Residue replacements in a minibinder against UPF0235 protein EA379_00945

The target was UPF0235 protein EA379_00945, from Planctomycetota.

Target sequence: MTTIIEPQPDGAILLRVKAVPGARRDAIAGPLGDRLKVRVSAPPEGGRANAAICAMVAAALGVRQRDVEVVSGRSAPEKSLRVRGAPADAAARLGV

Starting binder sequence: MTDLEIAKKFRLLVEFNINGGFAGEKIEASESGYTKEDLRIIFPNKTDKEIDDILKGKVPFNSISLEELKKRVEELKKEQ

Predicted structure:
Amino acid sequence: MTTIIEPQPDGAILLRVKAVPGARRDAIAGPLGDRLKVRVSAPPEGGRANAAICAMVAAALGVRQRDVEVVSGRSAPEKSLRVRGAPADAAARLGV
Amino acid sequence: MTDLEIAKKFRLLVEFNINGGFAGEKIEASESGYTKEDLRIIFPNKTDKEIDDILKGKVPFNSISLEELKKRVEELKKEQ
Repeated sequence: MTTIIEPQPDGAILLRVKAVPGARRDAIAGPLGDRLKVRVSAPPEGGRANAAICAMVAAALGVRQRDVEVVSGRSAPEKSLRVRGAPADAAARLGV
Repeated sequence: MTDLEIAKKFRLLVEFNINGGFAGEKIEASESGYTKEDLRIIFPNKTDKEIDDILKGKVPFNSISLEELKKRVEELKKEQ
């Protein structure tokens, strides 16, 4: 049973990610335990990595970046994102 | 991306994982977007076999000397 994507009462989803810095390019890298591994090129400090992660997820799910927000782990590699308006096939689009 | 930027990013990748408790995990350099040419810039004295092993995720992060990576970054700063 995957906990990577968790439905929320208001129709949003909670997406558990693991961010790995130092990548040459941003990429969604598939499942890593109970998290979606995401590779980030942006430095981990200053909010740039969080913005890049939200942009990546939004692009993959076909939602706007403002519909993806970091709701826990803003300063840690283990993060949870809240996604509004995610499609029914969100898991397939994220490779989970 | 300059040689210096490539080396700095790879050092960050290794440093993050060693310091984050993942020192025994395999390096996934190709999956992180690094090419064989990138690794040759970072590790000019490693053999092709050693480079290939890093690229293909066959060696752990703790097999890489962070001190040597830091030194390589400094060398590249001097070359600019």

Every structure and effect on binding here was computed, and none was measured.

The first mutant, with tyrosine in place of the binder's Phe16, was predicted to come out behind the starting design, which served as the template (the best design so far). From the first helix, Phe16 had rested against the target's Val20, Pro21 and Pro77. The mutant could not be placed reliably, perhaps because this nonpolar patch accommodated an added hydroxyl poorly.

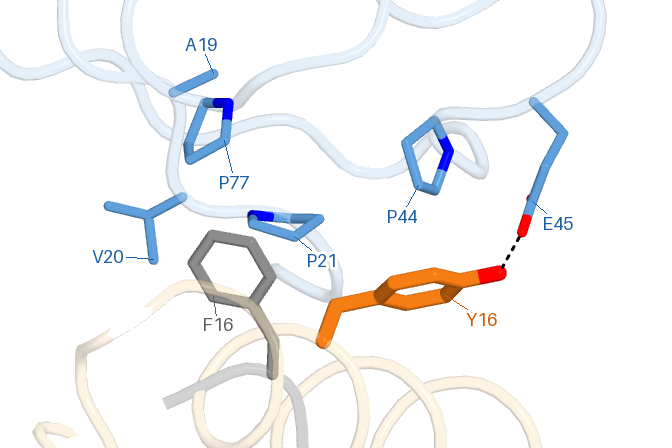
Tyrosine in place of Phe16 near the target's Val20, Pro21 and Pro77, with the old side chain gray, the new one orange and target residues blue. Each close-up shows one of several predicted models, with close polar atoms joined by dashes; only those that persist from model to model count as bonds in the text.

With glutamate in place of Leu12, predicted binding went down. One helical turn from Phe16, the leucine had covered the target's Pro21 and Gly22. Trading that contact for a charge may have been costly in this template, though the mutant's position was too uncertain to tell.

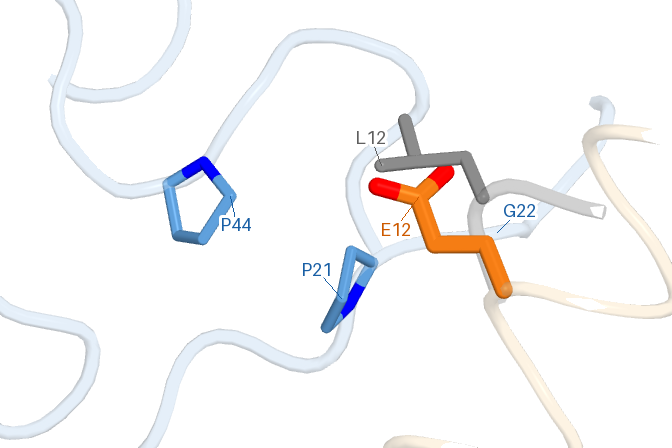
Glutamate in place of Leu12, with the target's Pro21, Gly22 and Pro44.

Putting asparagine in place of Leu13 was expected to make binding much weaker. Leu13, also in the first helix, had lain against the target's Gly22, and no dependable complex emerged without it. Glycine leaves its backbone exposed, and a polar amide probably covered it less well.

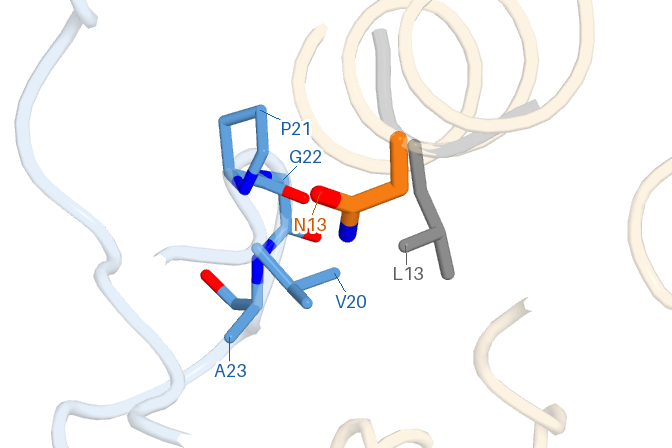
Asparagine in place of Leu13, overlaid on the earlier pose beside the target's Pro21 and Gly22.

Leucine in place of Glu28 was predicted to fall behind the template. This binder loop residue had formed a salt bridge with the target's Arg39. Leucine cannot pair with a charge, which may explain why the docking became uncertain.

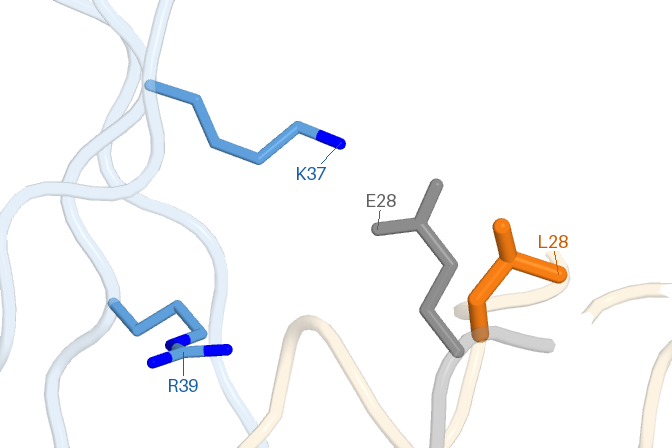
Leucine in place of Glu28, with the target's Lys37 and Arg39.

When the binder received histidine in place of Phe22 and aspartate in place of Glu28, computed binding dropped sharply. The loop phenylalanine had only grazed the target's Lys18, while aspartate kept the charge that paired with the target's Arg39 but shortened its reach. No trustworthy pose resulted, and either replacement could have been responsible.

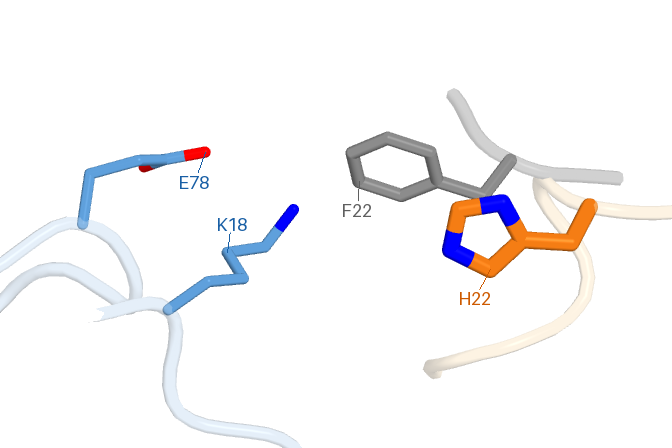
Histidine in place of Phe22, overlaid on the earlier pose near the target's Lys18 and Glu78.

Valine in place of Leu13 made modelled binding much weaker, and the binder's placement became unreliable. Valine is nonpolar but shorter, and less comfortable in a helix. Together with the asparagine result, this suggested that covering the target's Gly22 took leucine's shape as well as its greasiness.

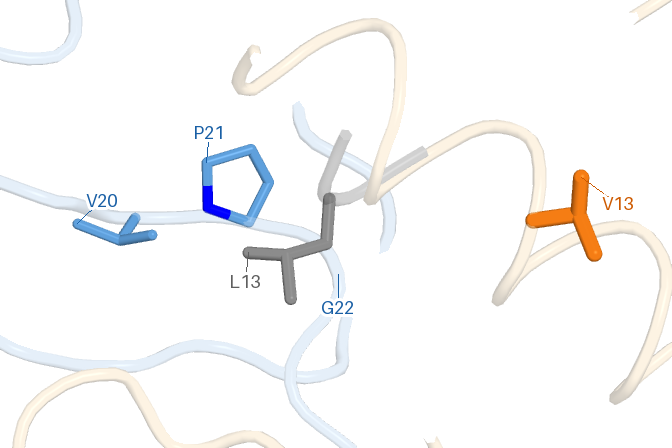
Valine in place of Leu13, overlaid on the earlier pose by the target's Val20, Pro21 and Gly22.

The mutant with lysine in place of Glu31 was predicted to land far behind the template. From a binder loop, Glu31 had held the target's Arg39 through a salt bridge and a backbone hydrogen bond. No convincing complex was found, and repulsion between lysine and arginine may have contributed.

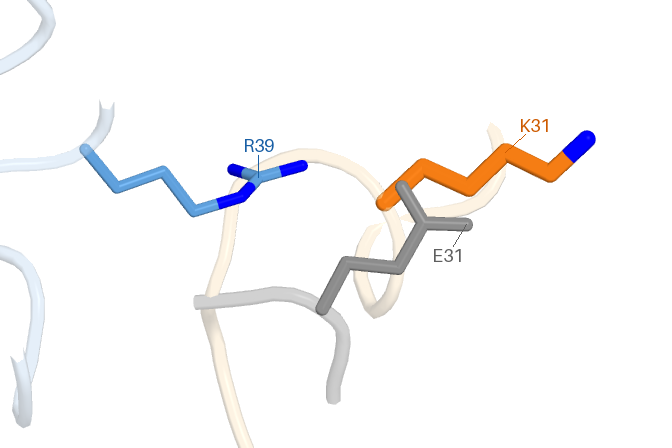
Lysine in place of Glu31, overlaid on the earlier pose next to the target's Arg39.

With asparagine in place of Lys9, predicted binding rose greatly. From the first helix, the lysine had hydrogen-bonded to the target's Ser41, including its backbone. Asparagine kept a bond to that backbone, added one to the backbone of the target's Ala23 and nestled against its Gly22. A short, neutral amide plausibly suited exposed backbone on this positively charged surface. Elsewhere, the binder's Phe16 reached the target's Lys18, and Glu31 lost its backbone bond to Arg39. This mutant became the template.

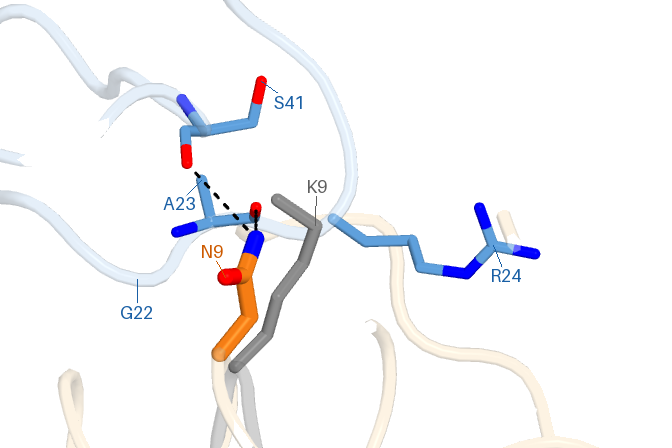
Asparagine in place of Lys9, among the target's Gly22, Ala23, Arg24 and Ser41.

Adding leucine in place of Phe16 and phenylalanine in place of Tyr34 was expected to weaken binding severely. The first removed the ring spanning the target's Lys18, Val20, Pro21 and Pro77. The second removed the hydroxyl from a loop tyrosine that had lain along the target's Ala23 and Arg24 and hydrogen-bonded to its Gly22 backbone. The pose was unresolved, and the two effects could not be separated.

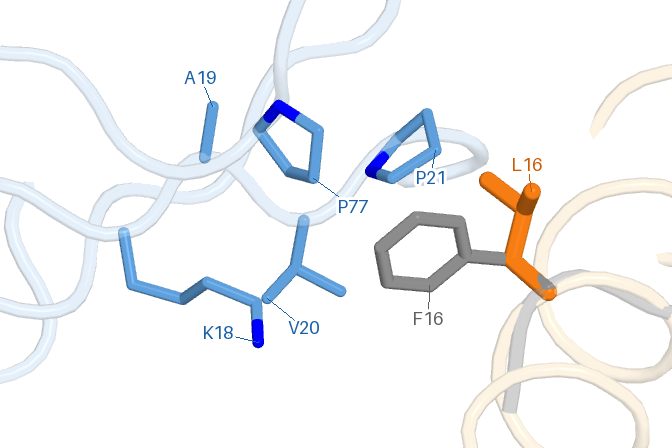
Leucine in place of Phe16, overlaid on the earlier pose with the target's Lys18, Val20, Pro21 and Pro77.

Leucine in place of Glu31 came out far behind the template in the prediction. By now Glu31 only brushed the target's Arg39, and leucine actually restored the backbone hydrogen bond, although the binder's Ser32 lost contact with the target's Ala23. These changes hardly explained so large a fall; a negative charge near the arginine may have mattered even without a salt bridge.

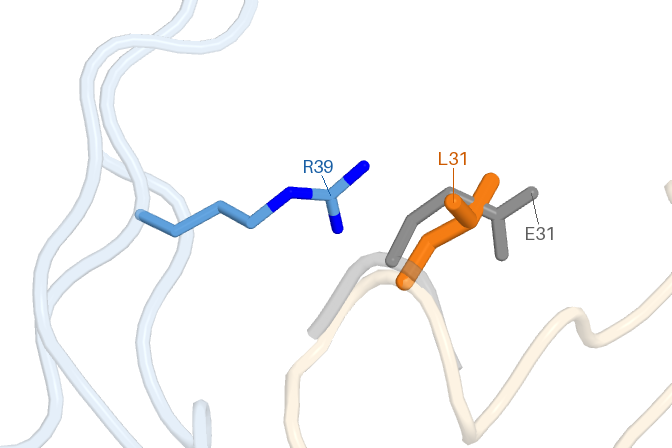
Leucine in place of Glu31, beside the target's Arg39.

With threonine in place of Ile6 and arginine in place of Leu12, both in the first helix, computed binding declined. Isoleucine had leaned on the target's Arg24, which threonine scarcely reached. The new arginine kept leucine's contact with the target's Pro21 but not with Gly22. Either thinner packing or the added positive charge could have been the cause.

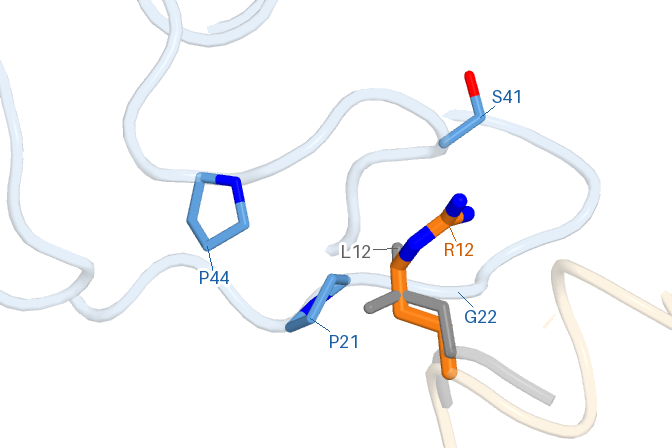
Arginine in place of Leu12, with the target's Pro21, Gly22, Ser41 and Pro44.

Introducing phenylalanine in place of Asn9 and lysine in place of Phe16 made predicted binding far weaker, with no settled pose. Phenylalanine's ring could not make asparagine's hydrogen bonds to the target backbone, and lysine brought a positive charge to the nonpolar patch beside the target's Lys18. Both were plausible liabilities.

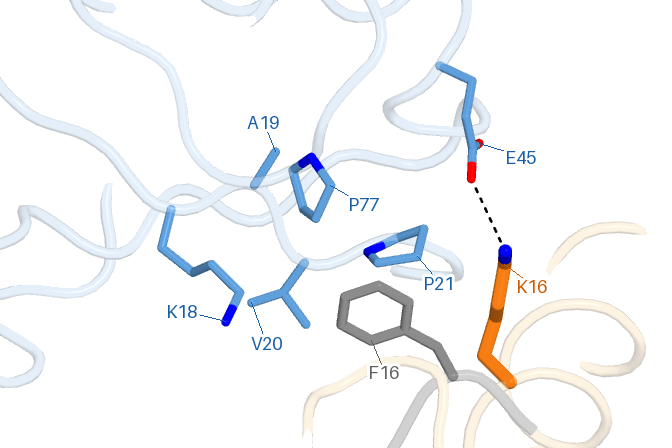
Lysine in place of Phe16, near the target's Lys18, Val20, Pro21 and Pro77.

The mutant with glutamine in place of Met1 and valine in place of Glu28 was predicted to trail the template. Glutamine kept methionine's contact with the target's Arg24 and added a hydrogen bond, but valine gave up Glu28's salt bridges to the target's Lys37 and Arg39. The binder's Glu31 re-engaged Arg39 and its Leu12 met the target's Pro43, while Asn9 lost its bonds to the target backbone and Ser32 left Ala23. The losses apparently outweighed the gains.

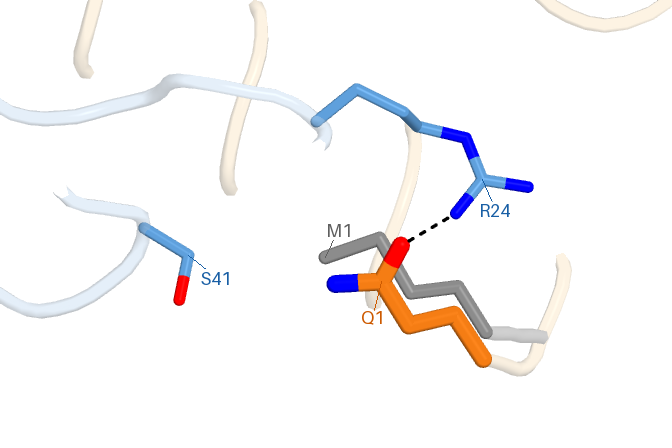
Glutamine in place of Met1, with the target's Arg24 and Ser41.

With glutamine in place of Asn9 and arginine in place of Leu13, modelled binding fell steeply and the docking was doubtful. Both original residues had touched the target's Gly22. Glutamine may have been too long for asparagine's hydrogen bonds, and arginine put a charge where leucine had fitted, but neither was tested alone.

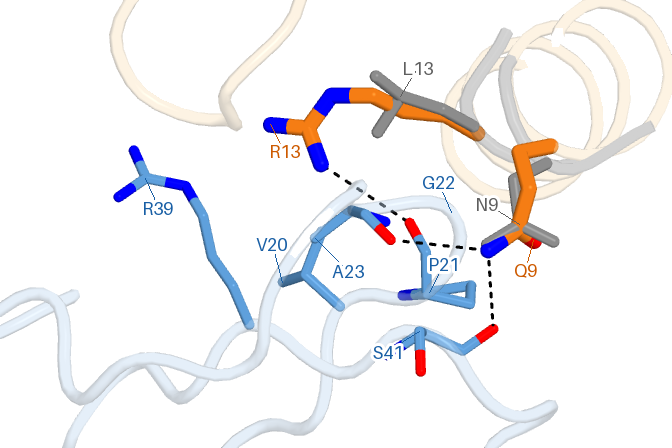
Glutamine in place of Asn9 and arginine in place of Leu13, around the target's Gly22, Ala23 and Ser41.

Adding glutamates in place of Leu12 and Gly20 was expected to make binding tighter. The binder's Glu12 kept contact with the target's Pro21 and exchanged Gly22 for Pro44. Further along the helix, where glycine had made no lasting contact, Glu20 formed a salt bridge with the target's Lys18, despite lying near the like charge of its Glu78. The binder's Gly33 lost a backbone hydrogen bond to the target's Arg25. Since Glu12 alone had fared worse earlier, the new bridge was a tempting explanation, but that earlier mutant also lacked Asn9, so the credit stayed uncertain. Both glutamates were carried into the new template.

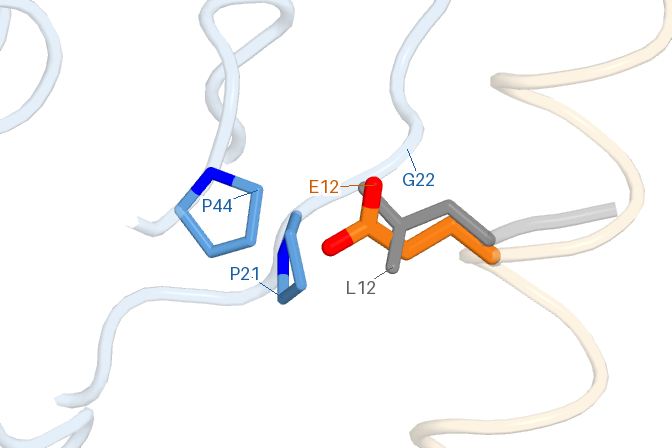
Glutamate in place of Leu12, with the target's Pro21, Gly22 and Pro44.

Lysine in place of Glu20, together with methionine in place of Glu31, was predicted to finish far behind the template. One reversed the charge facing the target's Lys18, and the other removed the acid near its Arg39. No credible pose remained, consistent with a preference for acidic partners at one or both sites.

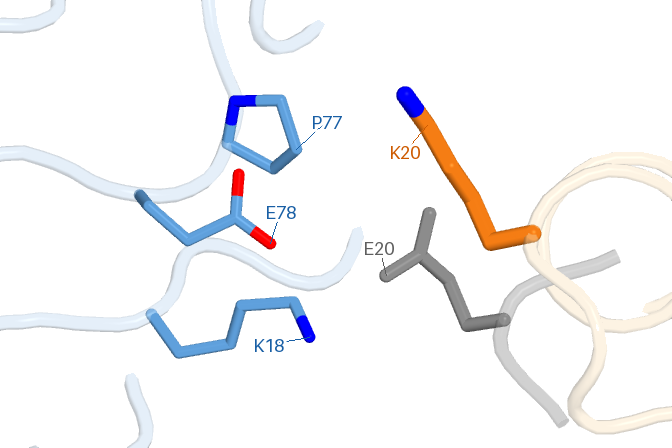
Lysine in place of Glu20, near the target's Lys18, Pro77 and Glu78.

With leucine in place of Phe16 and isoleucine in place of Glu28, predicted binding went down heavily. Of phenylalanine's partners on the target, leucine retained only Pro21, and isoleucine lost the salt bridges to Lys37 and Arg39. The binder's Glu20 also parted from the target's Lys18, and Ser32 from Ala23, suggesting a broad loosening.

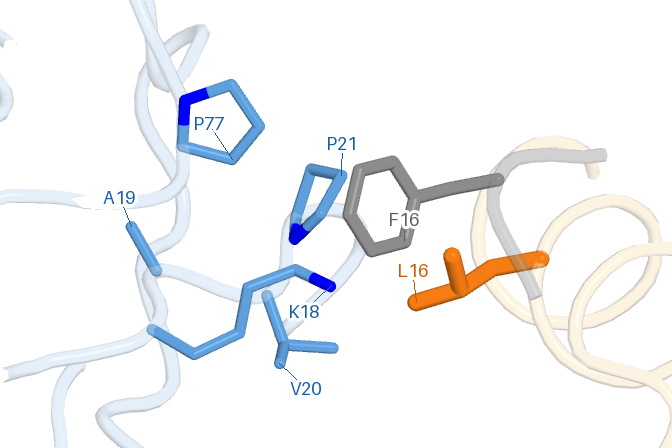
Leucine in place of Phe16, with the target's Lys18, Val20, Pro21 and Pro77.

Glutamine in place of Glu15 left computed binding about the same. Neither side chain made steady target contact from this helix position. The binder's Glu12 picked up the target's Gly22 and Gly33 regained its bond to Arg25, without clear benefit, so the template was kept.

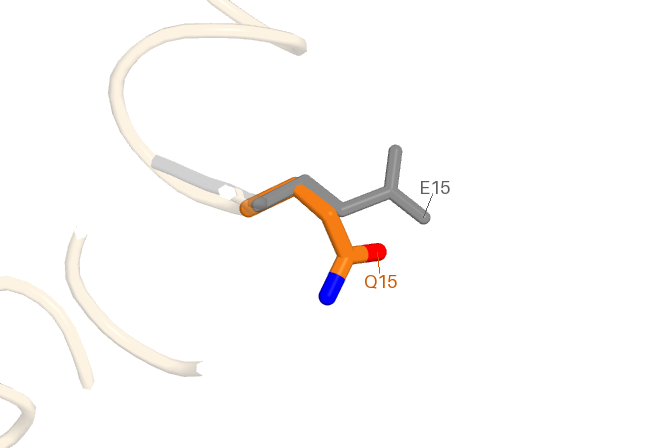
Glutamine in place of Glu15, with no target residue close enough to be drawn.

The best design therefore carried asparagine in place of Lys9 and glutamates in place of Leu12 and Gly20. It had a confidently modelled interface and was predicted to bind far better than the start.

Final binder sequence: MTDLEIAKNFRELVEFNINEGFAGEKIEASESGYTKEDLRIIFPNKTDKEIDDILKGKVPFNSISLEELKKRVEELKKEQ

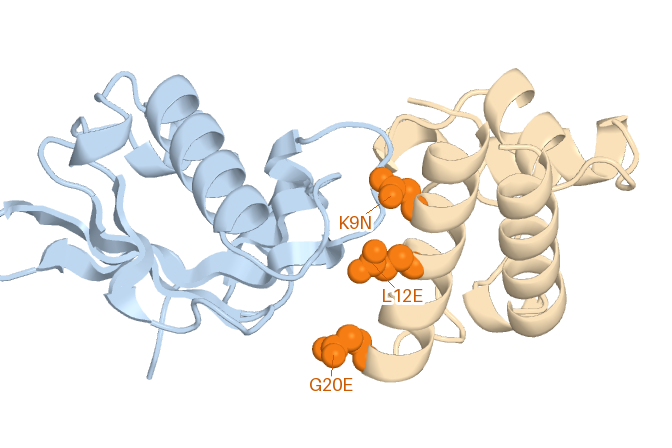
The whole final complex, with the target pale blue, the binder pale orange and side chains that differ from the start as orange spheres.

Overall, the predictions favored a binder that closely covered the target's stretch from Val20 to Arg24. That meant a short amide at binder position 9 for the Ala23 and Ser41 backbones, leucine at 13 over Gly22, and phenylalanine at 16 across Val20, Pro21 and Pro77. The binder's Ser32 and Tyr34 added hydrogen bonds to the same stretch, while Met1, Ile6 and Asp38 surrounded the target's Arg24, though none of these was tested alone.

Around that core, the predictions favored binder glutamates: at 28 for the target's Lys37 and Arg39, at 31 near Arg39, and at 20 for Lys18, this last as a pair with Glu12. They argued against removing those acids, placing positive charges opposite the target's basic residues, or changing the shape or polarity of the binder's Leu13 and Phe16.